# Substitutions in a minibinder against phage P2 repressor protein C

The target is repressor protein C from Escherichia phage P2.

Target sequence: MSNTISEKIVLMRKSEYLSRQQLADLTGVPYGTLSYYESGRSTPPTDVMMNILQTPQFTKYTLWFMTNQIAPEFGQIAPALAHFGQNETTSPHSGQKTG

Starting binder sequence: MTEREKAIEKFFRNLFTKLLRFLLRQLAGGDPELSAKADEMAATEPGSPEREAAKERYLSVLAEKDEAKARIVRELLRAFDERYRAEVEEAKRQ

Backbone model:
Amino acid sequence: MSNTISEKIVLMRKSEYLSRQQLADLTGVPYGTLSYYESGRSTPPTDVMMNILQTPQFTKYTLWFMTNQIAPEFGQIAPALAHFGQNETTSPHSGQKTG
Amino acid sequence: MTEREKAIEKFFRNLFTKLLRFLLRQLAGGDPELSAKADEMAATEPGSPEREAAKERYLSVLAEKDEAKARIVRELLRAFDERYRAEVEEAKRQ
Repeated sequence: MSNTISEKIVLMRKSEYLSRQQLADLTGVPYGTLSYYESGRSTPPTDVMMNILQTPQFTKYTLWFMTNQIAPEFGQIAPALAHFGQNETTSPHSGQKTG
Repeated sequence: MTEREKAIEKFFRNLFTKLLRFLLRQLAGGDPELSAKADEMAATEPGSPEREAAKERYLSVLAEKDEAKARIVRELLRAFDERYRAEVEEAKRQ
């Protein structure tokens, strides 16, 4: 199962041990606005979403964010908490499919 | 198609275009030819014949440098288009 945009933002932030205020500071997104994005009450406009994803700590998650797949040989991985929140598949970390 | 559905498609197309360009530029590792091909690819519509042609041009250049990497990136590019369509379909259902 894939995560929503809001769930992925939370997974990335928490996996990097960032508070919501710290992420707000890094991105320039106001705390309250970020709170709405993380709850799913509002979806970030494209420019804001790119700003969040271009946070240095998150660039390694870009492929996962877009496709639910990883490519560790290119430095593209999933956030640590994404593995705990979803069943790990076997060795390959390609896109997950559910039956 | 409703105005809501058009807006959803525009949002995801814009986001995926920017993310694809961003990712492909990271993978290019500073190579100017791959970076230019990445920009060309990101300017195409997901799933279009133009996108498929742009993918082949990028992959051809990459394969000259690293054939194994090119094989992996080909699968990643396919996944991008699949995810785009899936996200649009999911959003339209809400």

All structures and binding outcomes here come from computed predictions of the interface, not from measurement.

## 1. L15F

Binder L15, in helix 1, rests against target T46 and M49. The predicted consequence of L15F is greatly weakened binding, and the starting design remains the incumbent. The variant cannot be placed reliably on the target, possibly because an aromatic ring is too bulky for the space leucine occupies.

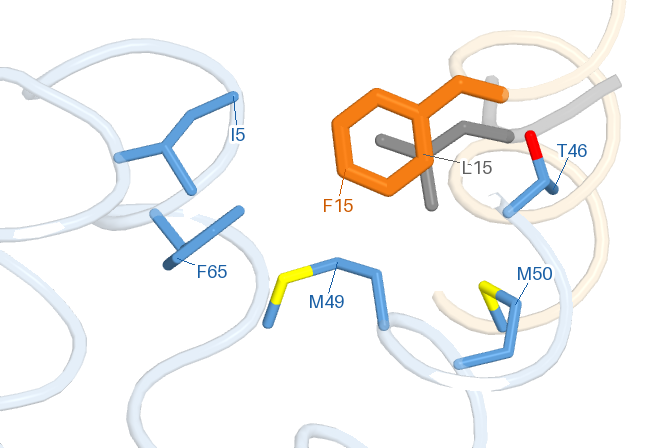
L15F, with the old side chain gray, the new one orange and target I5, T46, M49, M50 and F65 blue. In every panel, a dashed line is a polar contact in that particular model; the text counts only contacts that most of the models share.

## 2. L19Q/F22Y/L23H

In helix 1, binder L19 contacts target M50, L53, F65 and M66, binder F22 meets target Q54 and T59, and binder L23 meets target L63 and Q76. The predicted binding outlook for L19Q/F22Y/L23H is strongly negative, and the incumbent stands. No dependable bound arrangement emerges. Burying polar groups against a largely hydrophobic surface may be costly, but no single substitution can be blamed.

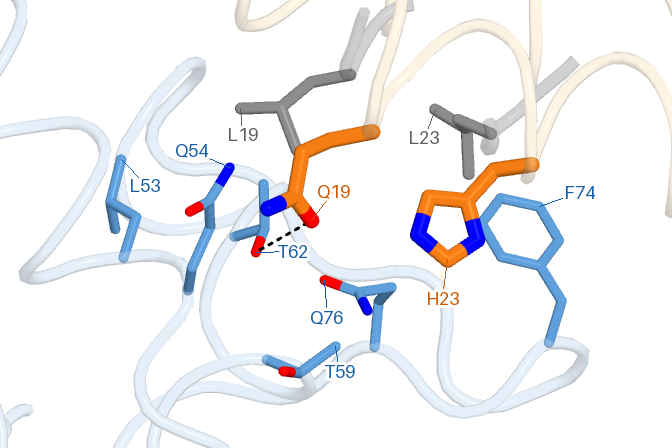
L19Q and L23H, with the old binder overlaid on the new pose, near target L53, Q54, T59, T62, F74 and Q76.

## 3. I72R/E90R

In helix 4, binder I72 lies against target loop residues E73 and F74, while binder E90 has no persistent partner. Carrying I72R/E90R, the design is predicted to bind far more strongly and becomes the incumbent. R72 keeps the old contacts, adding a salt bridge to target E73 and a hydrogen bond to the target I70 backbone. R90 makes no stable contact, so R72 is the likelier contributor, although neither is tested alone.

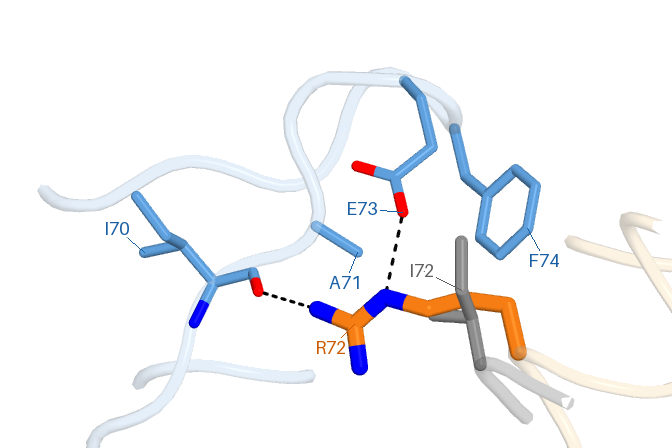
I72R beside target I70, A71, E73 and F74.

## 4. F11Y/L76I/R83S

Binder F11, in helix 1, touches target I5 and T43. In helix 4, binder L76 meets target L63 and F74, and binder R83 meets target T67. The modelled consequence of F11Y/L76I/R83S is strengthened binding, and all three are carried forward. Y11 lies against target T43 and P45 and hydrogen-bonds to the P44 backbone. Binder I76 and S83 keep the earlier partners, with S83 also bonding to the target M66 backbone. The new hydroxyls may help by satisfying exposed backbone groups, but individual contributions are unresolved.

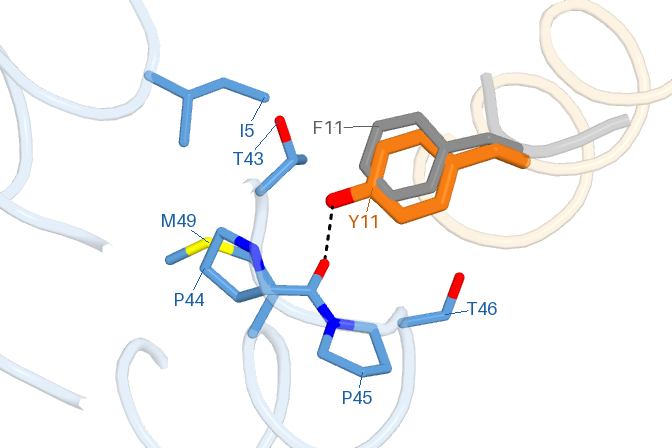
F11Y among target I5, T43, P44, P45, T46 and M49.

## 5. L23S

Binder L23 nestles against target L63, M66 and Q76. For L23S the computed binding outlook is negative, and leucine stays. Serine only grazes target T62 and M66. Lost hydrophobic packing probably outweighs gains elsewhere, which include a salt bridge from binder K18 to target D47.

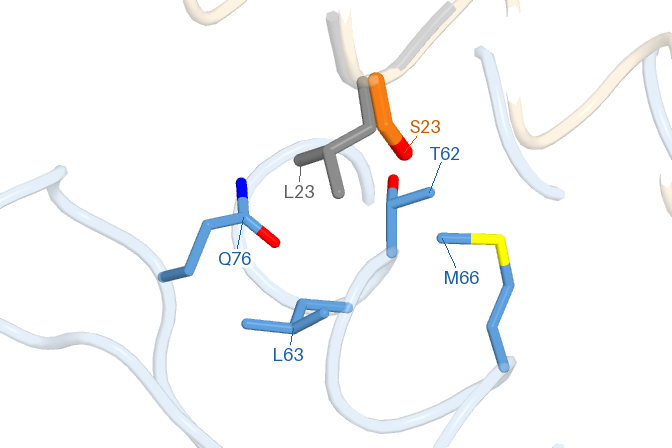
L23S with target T62, L63, M66 and Q76.

## 6. N14I/F22L

In helix 1, binder N14 touches target T46, and binder F22 spans target M50, Q54 and T59. With N14I/F22L, the design is expected to bind much like the incumbent, which is retained. I14 still meets target T46, and L22 keeps target M50 and Q54, suggesting that an aromatic ring is dispensable here.

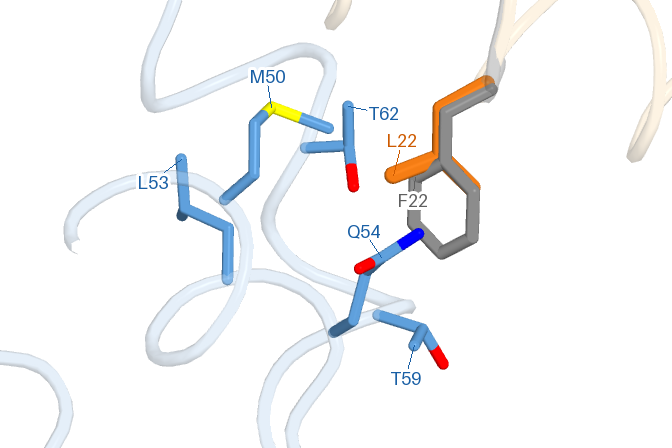
F22L facing target M50, L53, Q54, T59 and T62.

## 7. K18I/F22H

Binder K18 lies along target T46 and M50, one helical turn from binder F22 and its target partners M50, Q54 and T59. The predicted consequence of K18I/F22H is preserved binding, leaving the incumbent in place. I18 retains only target M50. H22 meets target M50, Q54 and T62 and hydrogen-bonds to the L53 backbone, perhaps offsetting contacts lost elsewhere with target M66.

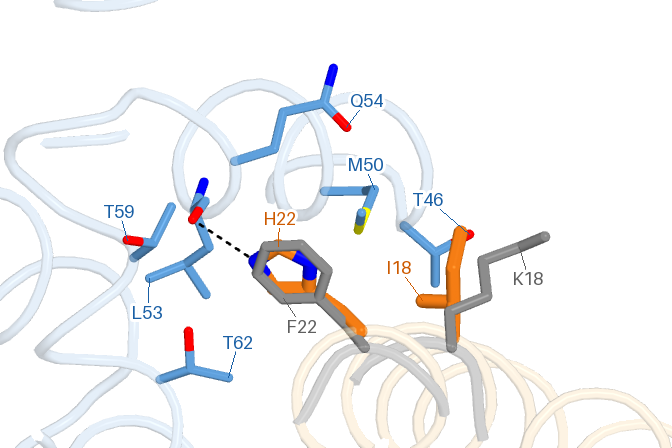
K18I and F22H near target T46, M50, L53, Q54, T59 and T62.

## 8. N14D

Binder N14 leans on target T46. The modelled binding outlook for N14D is neutral, and it is not adopted. Binder D14 and K18 both hydrogen-bond to target T46, and K18 pairs with target D47, while binder S83 loses its backbone bond. The polar gains and losses appear to balance.

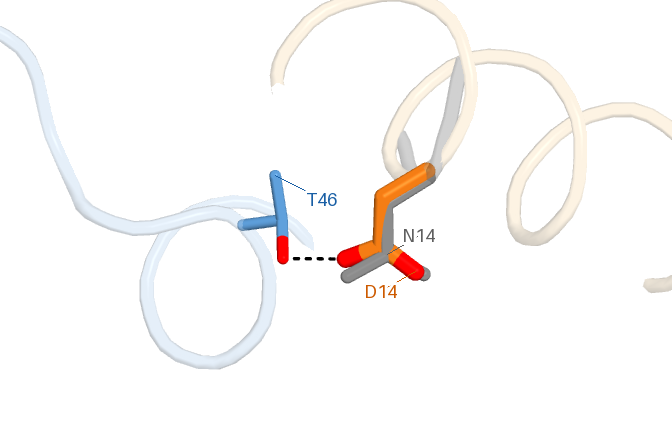
N14D next to target T46.

## 9. Q26S

Binder Q26, in helix 1, only brushes target T59, T62 and Q76. Carrying Q26S, the design is predicted to bind about as well as the incumbent, which stays. The shorter serine has no lasting contact, suggesting that this peripheral position contributes little.

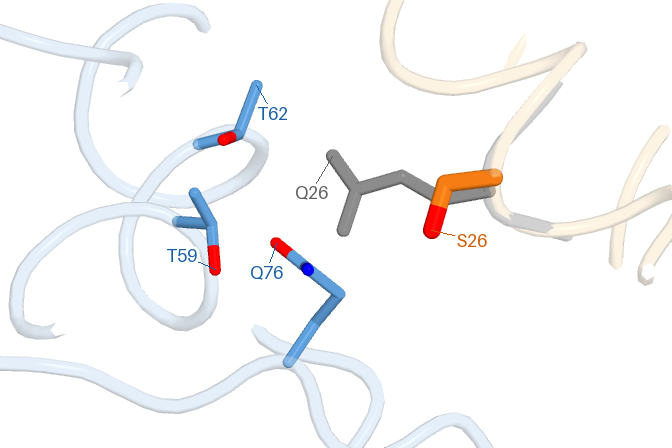
Q26S with target T59, T62 and Q76.

## 10. F22R

Binder F22 covers target M50, Q54 and T59. The computed consequence of F22R is weakened binding, so phenylalanine is kept. Arginine touches target Q54 and hydrogen-bonds to the M50 backbone, but gives up packing against M50 and T59. A flexible, charged side chain probably suits this partly nonpolar patch poorly.

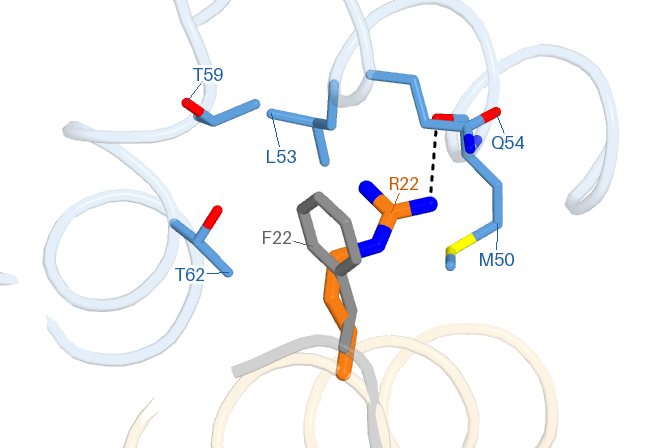
F22R beside target M50, L53, Q54, T59 and T62.

## 11. E87H

Binder E87, late in helix 4, makes marginal contact with target S2. The predicted binding outlook for E87H is neutral, and the incumbent is unchanged. Histidine merely skims target M66, so neither residue seems engaged enough to matter.

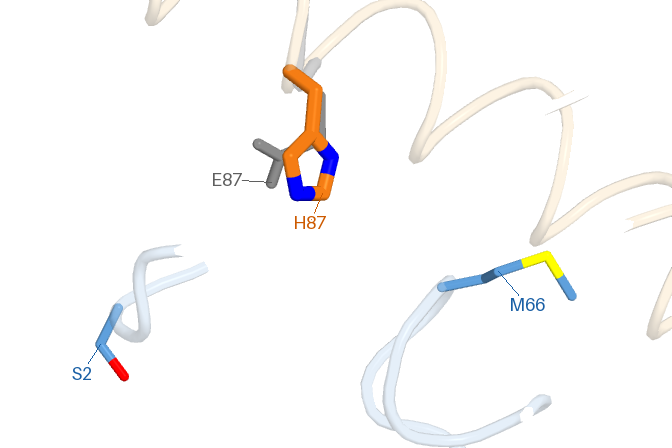
E87H with target S2 and M66.

## 12. L19A

Binder L19 sits among target M50, L53, F65 and M66. With L19A, the design is expected to bind more strongly and becomes the incumbent. Alanine retains only target M66, which gains contact with binder L15 and loses it with binder L23. Binder F80 also reaches target T67. A smaller side chain may relieve crowding, although the contacts alone do not explain the gain.

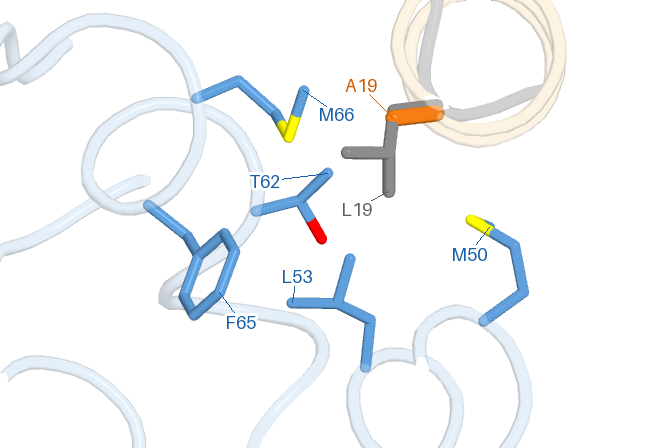
L19A among target M50, L53, T62, F65 and M66.

## 13. A19G

The methyl group of binder A19 touches target M66. The modelled consequence of A19G is preserved binding, and alanine stays. Glycine makes only glancing contact with target M50, T62 and M66, consistent with small size mattering more here than direct packing.

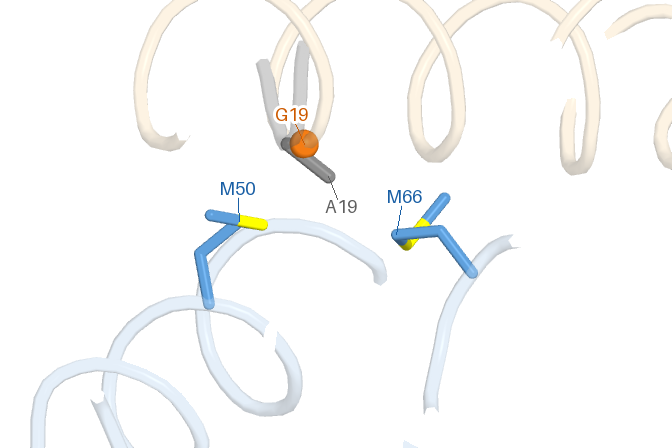
A19G near target M50 and M66.

## 14. F22H

Binder F22 still rests on target M50, Q54 and T59. For F22H alone, the computed binding outlook is neutral, and the incumbent holds. Histidine keeps target M50 and Q54 and trades T59 for T62. Unlike arginine, it maintains packing against M50, which may explain the tolerance.

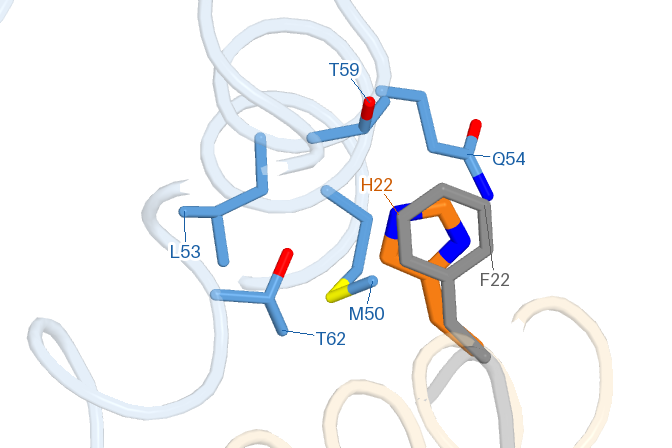
F22H facing target M50, L53, Q54, T59 and T62.

## 15. F12L/F22L

In helix 1, binder F12 touches target I5, and binder F22 touches target M50, Q54 and T59. Carrying F12L/F22L, the design roughly matches the incumbent in predicted affinity and does not replace it. L12 loses regular contact, while L22 lies against target M50, L53 and Q54. The contact with target I5 thus appears minor.

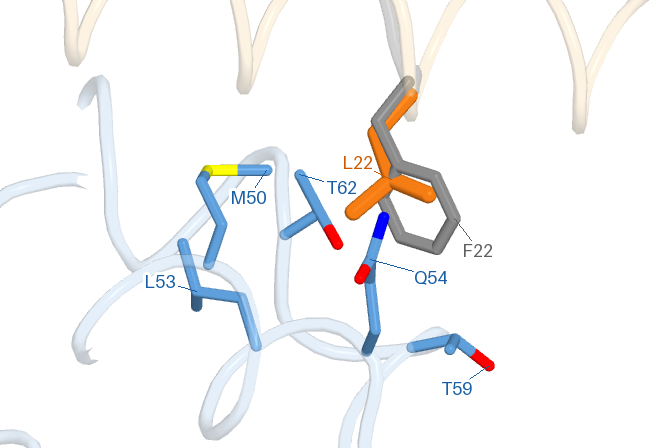
F22L with target M50, L53, Q54, T59 and T62.

## 16. K18W

Binder K18 contacts target T46 and M50 and forms a salt bridge with D47. The expected consequence of K18W is preserved binding, and lysine is retained. Tryptophan spreads over target M50, L53 and Q54, while binder F22 loses M50 and binder N14 and L15 lose target T46. The large ring seems to redistribute packing without improving it.

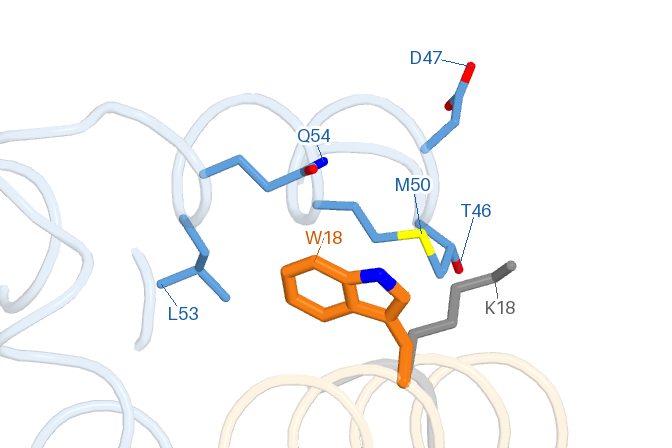
K18W beside target T46, D47, M50, L53 and Q54.

## 17. F12I

The ring of binder F12 abuts target I5. The predicted binding outlook for F12I is neutral, and it is not carried forward. Isoleucine has no sustained contact, again suggesting that reaching target I5 adds little.

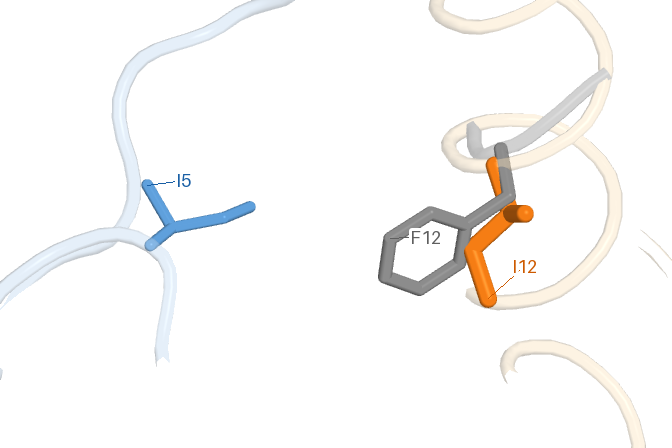
F12I near target I5.

## 18. N14T/L27I

In helix 1, binder N14 meets target T46 and binder L27 meets target F74. With N14T/L27I, modelled binding is about the same, and the incumbent remains. Both new residues keep the old partners, probably because each is close in size and polarity to the one it replaces.

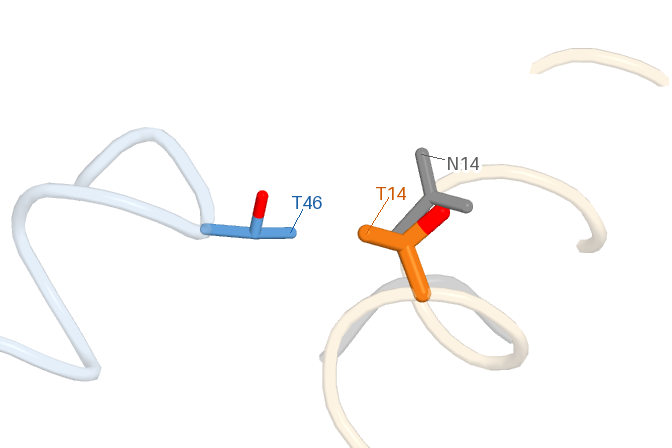
N14T next to target T46.

## Best design and target preferences

The best design carries F11Y/L19A/I72R/L76I/R83S/E90R. Its interface is modelled with confidence, and it is predicted to bind far better than the starting design.

Final binder sequence: MTEREKAIEKYFRNLFTKALRFLLRQLAGGDPELSAKADEMAATEPGSPEREAAKERYLSVLAEKDEAKARRVREILRAFDESYRAEVERAKRQ

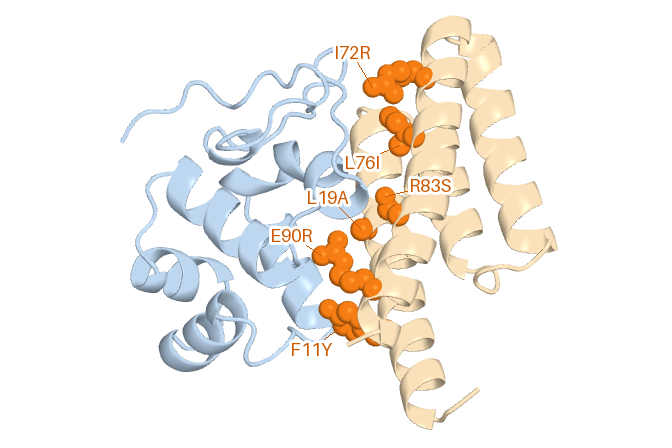
The final complex, with the target pale blue, the binder pale orange and side chains that differ from the start as orange spheres.

The predictions favor a hydrophobic face on binder helices 1 and 4, covering target M49, M50, L63, M66 and F74. Within that face, they favor leucine at binder positions 15 and 23, a small residue at 19, and phenylalanine, leucine or histidine at 22. Aliphatic residues at 27 and 76 meet target F74, while binder F16 and F80, which are never varied, meet target M66.

Around this core, the favored design reaches target loops through polar groups. Binder R72 engages target E73 and the I70 backbone, and binder Y11 bonds to the target P44 backbone, although both are assessed only alongside other substitutions. Binder positions 12, 14, 18, 26 and 87 tolerate the replacements tried.

The predictions disfavor a bulky ring at binder position 15, arginine at 22, serine at 23, and simultaneous polar replacements at 19, 22 and 23.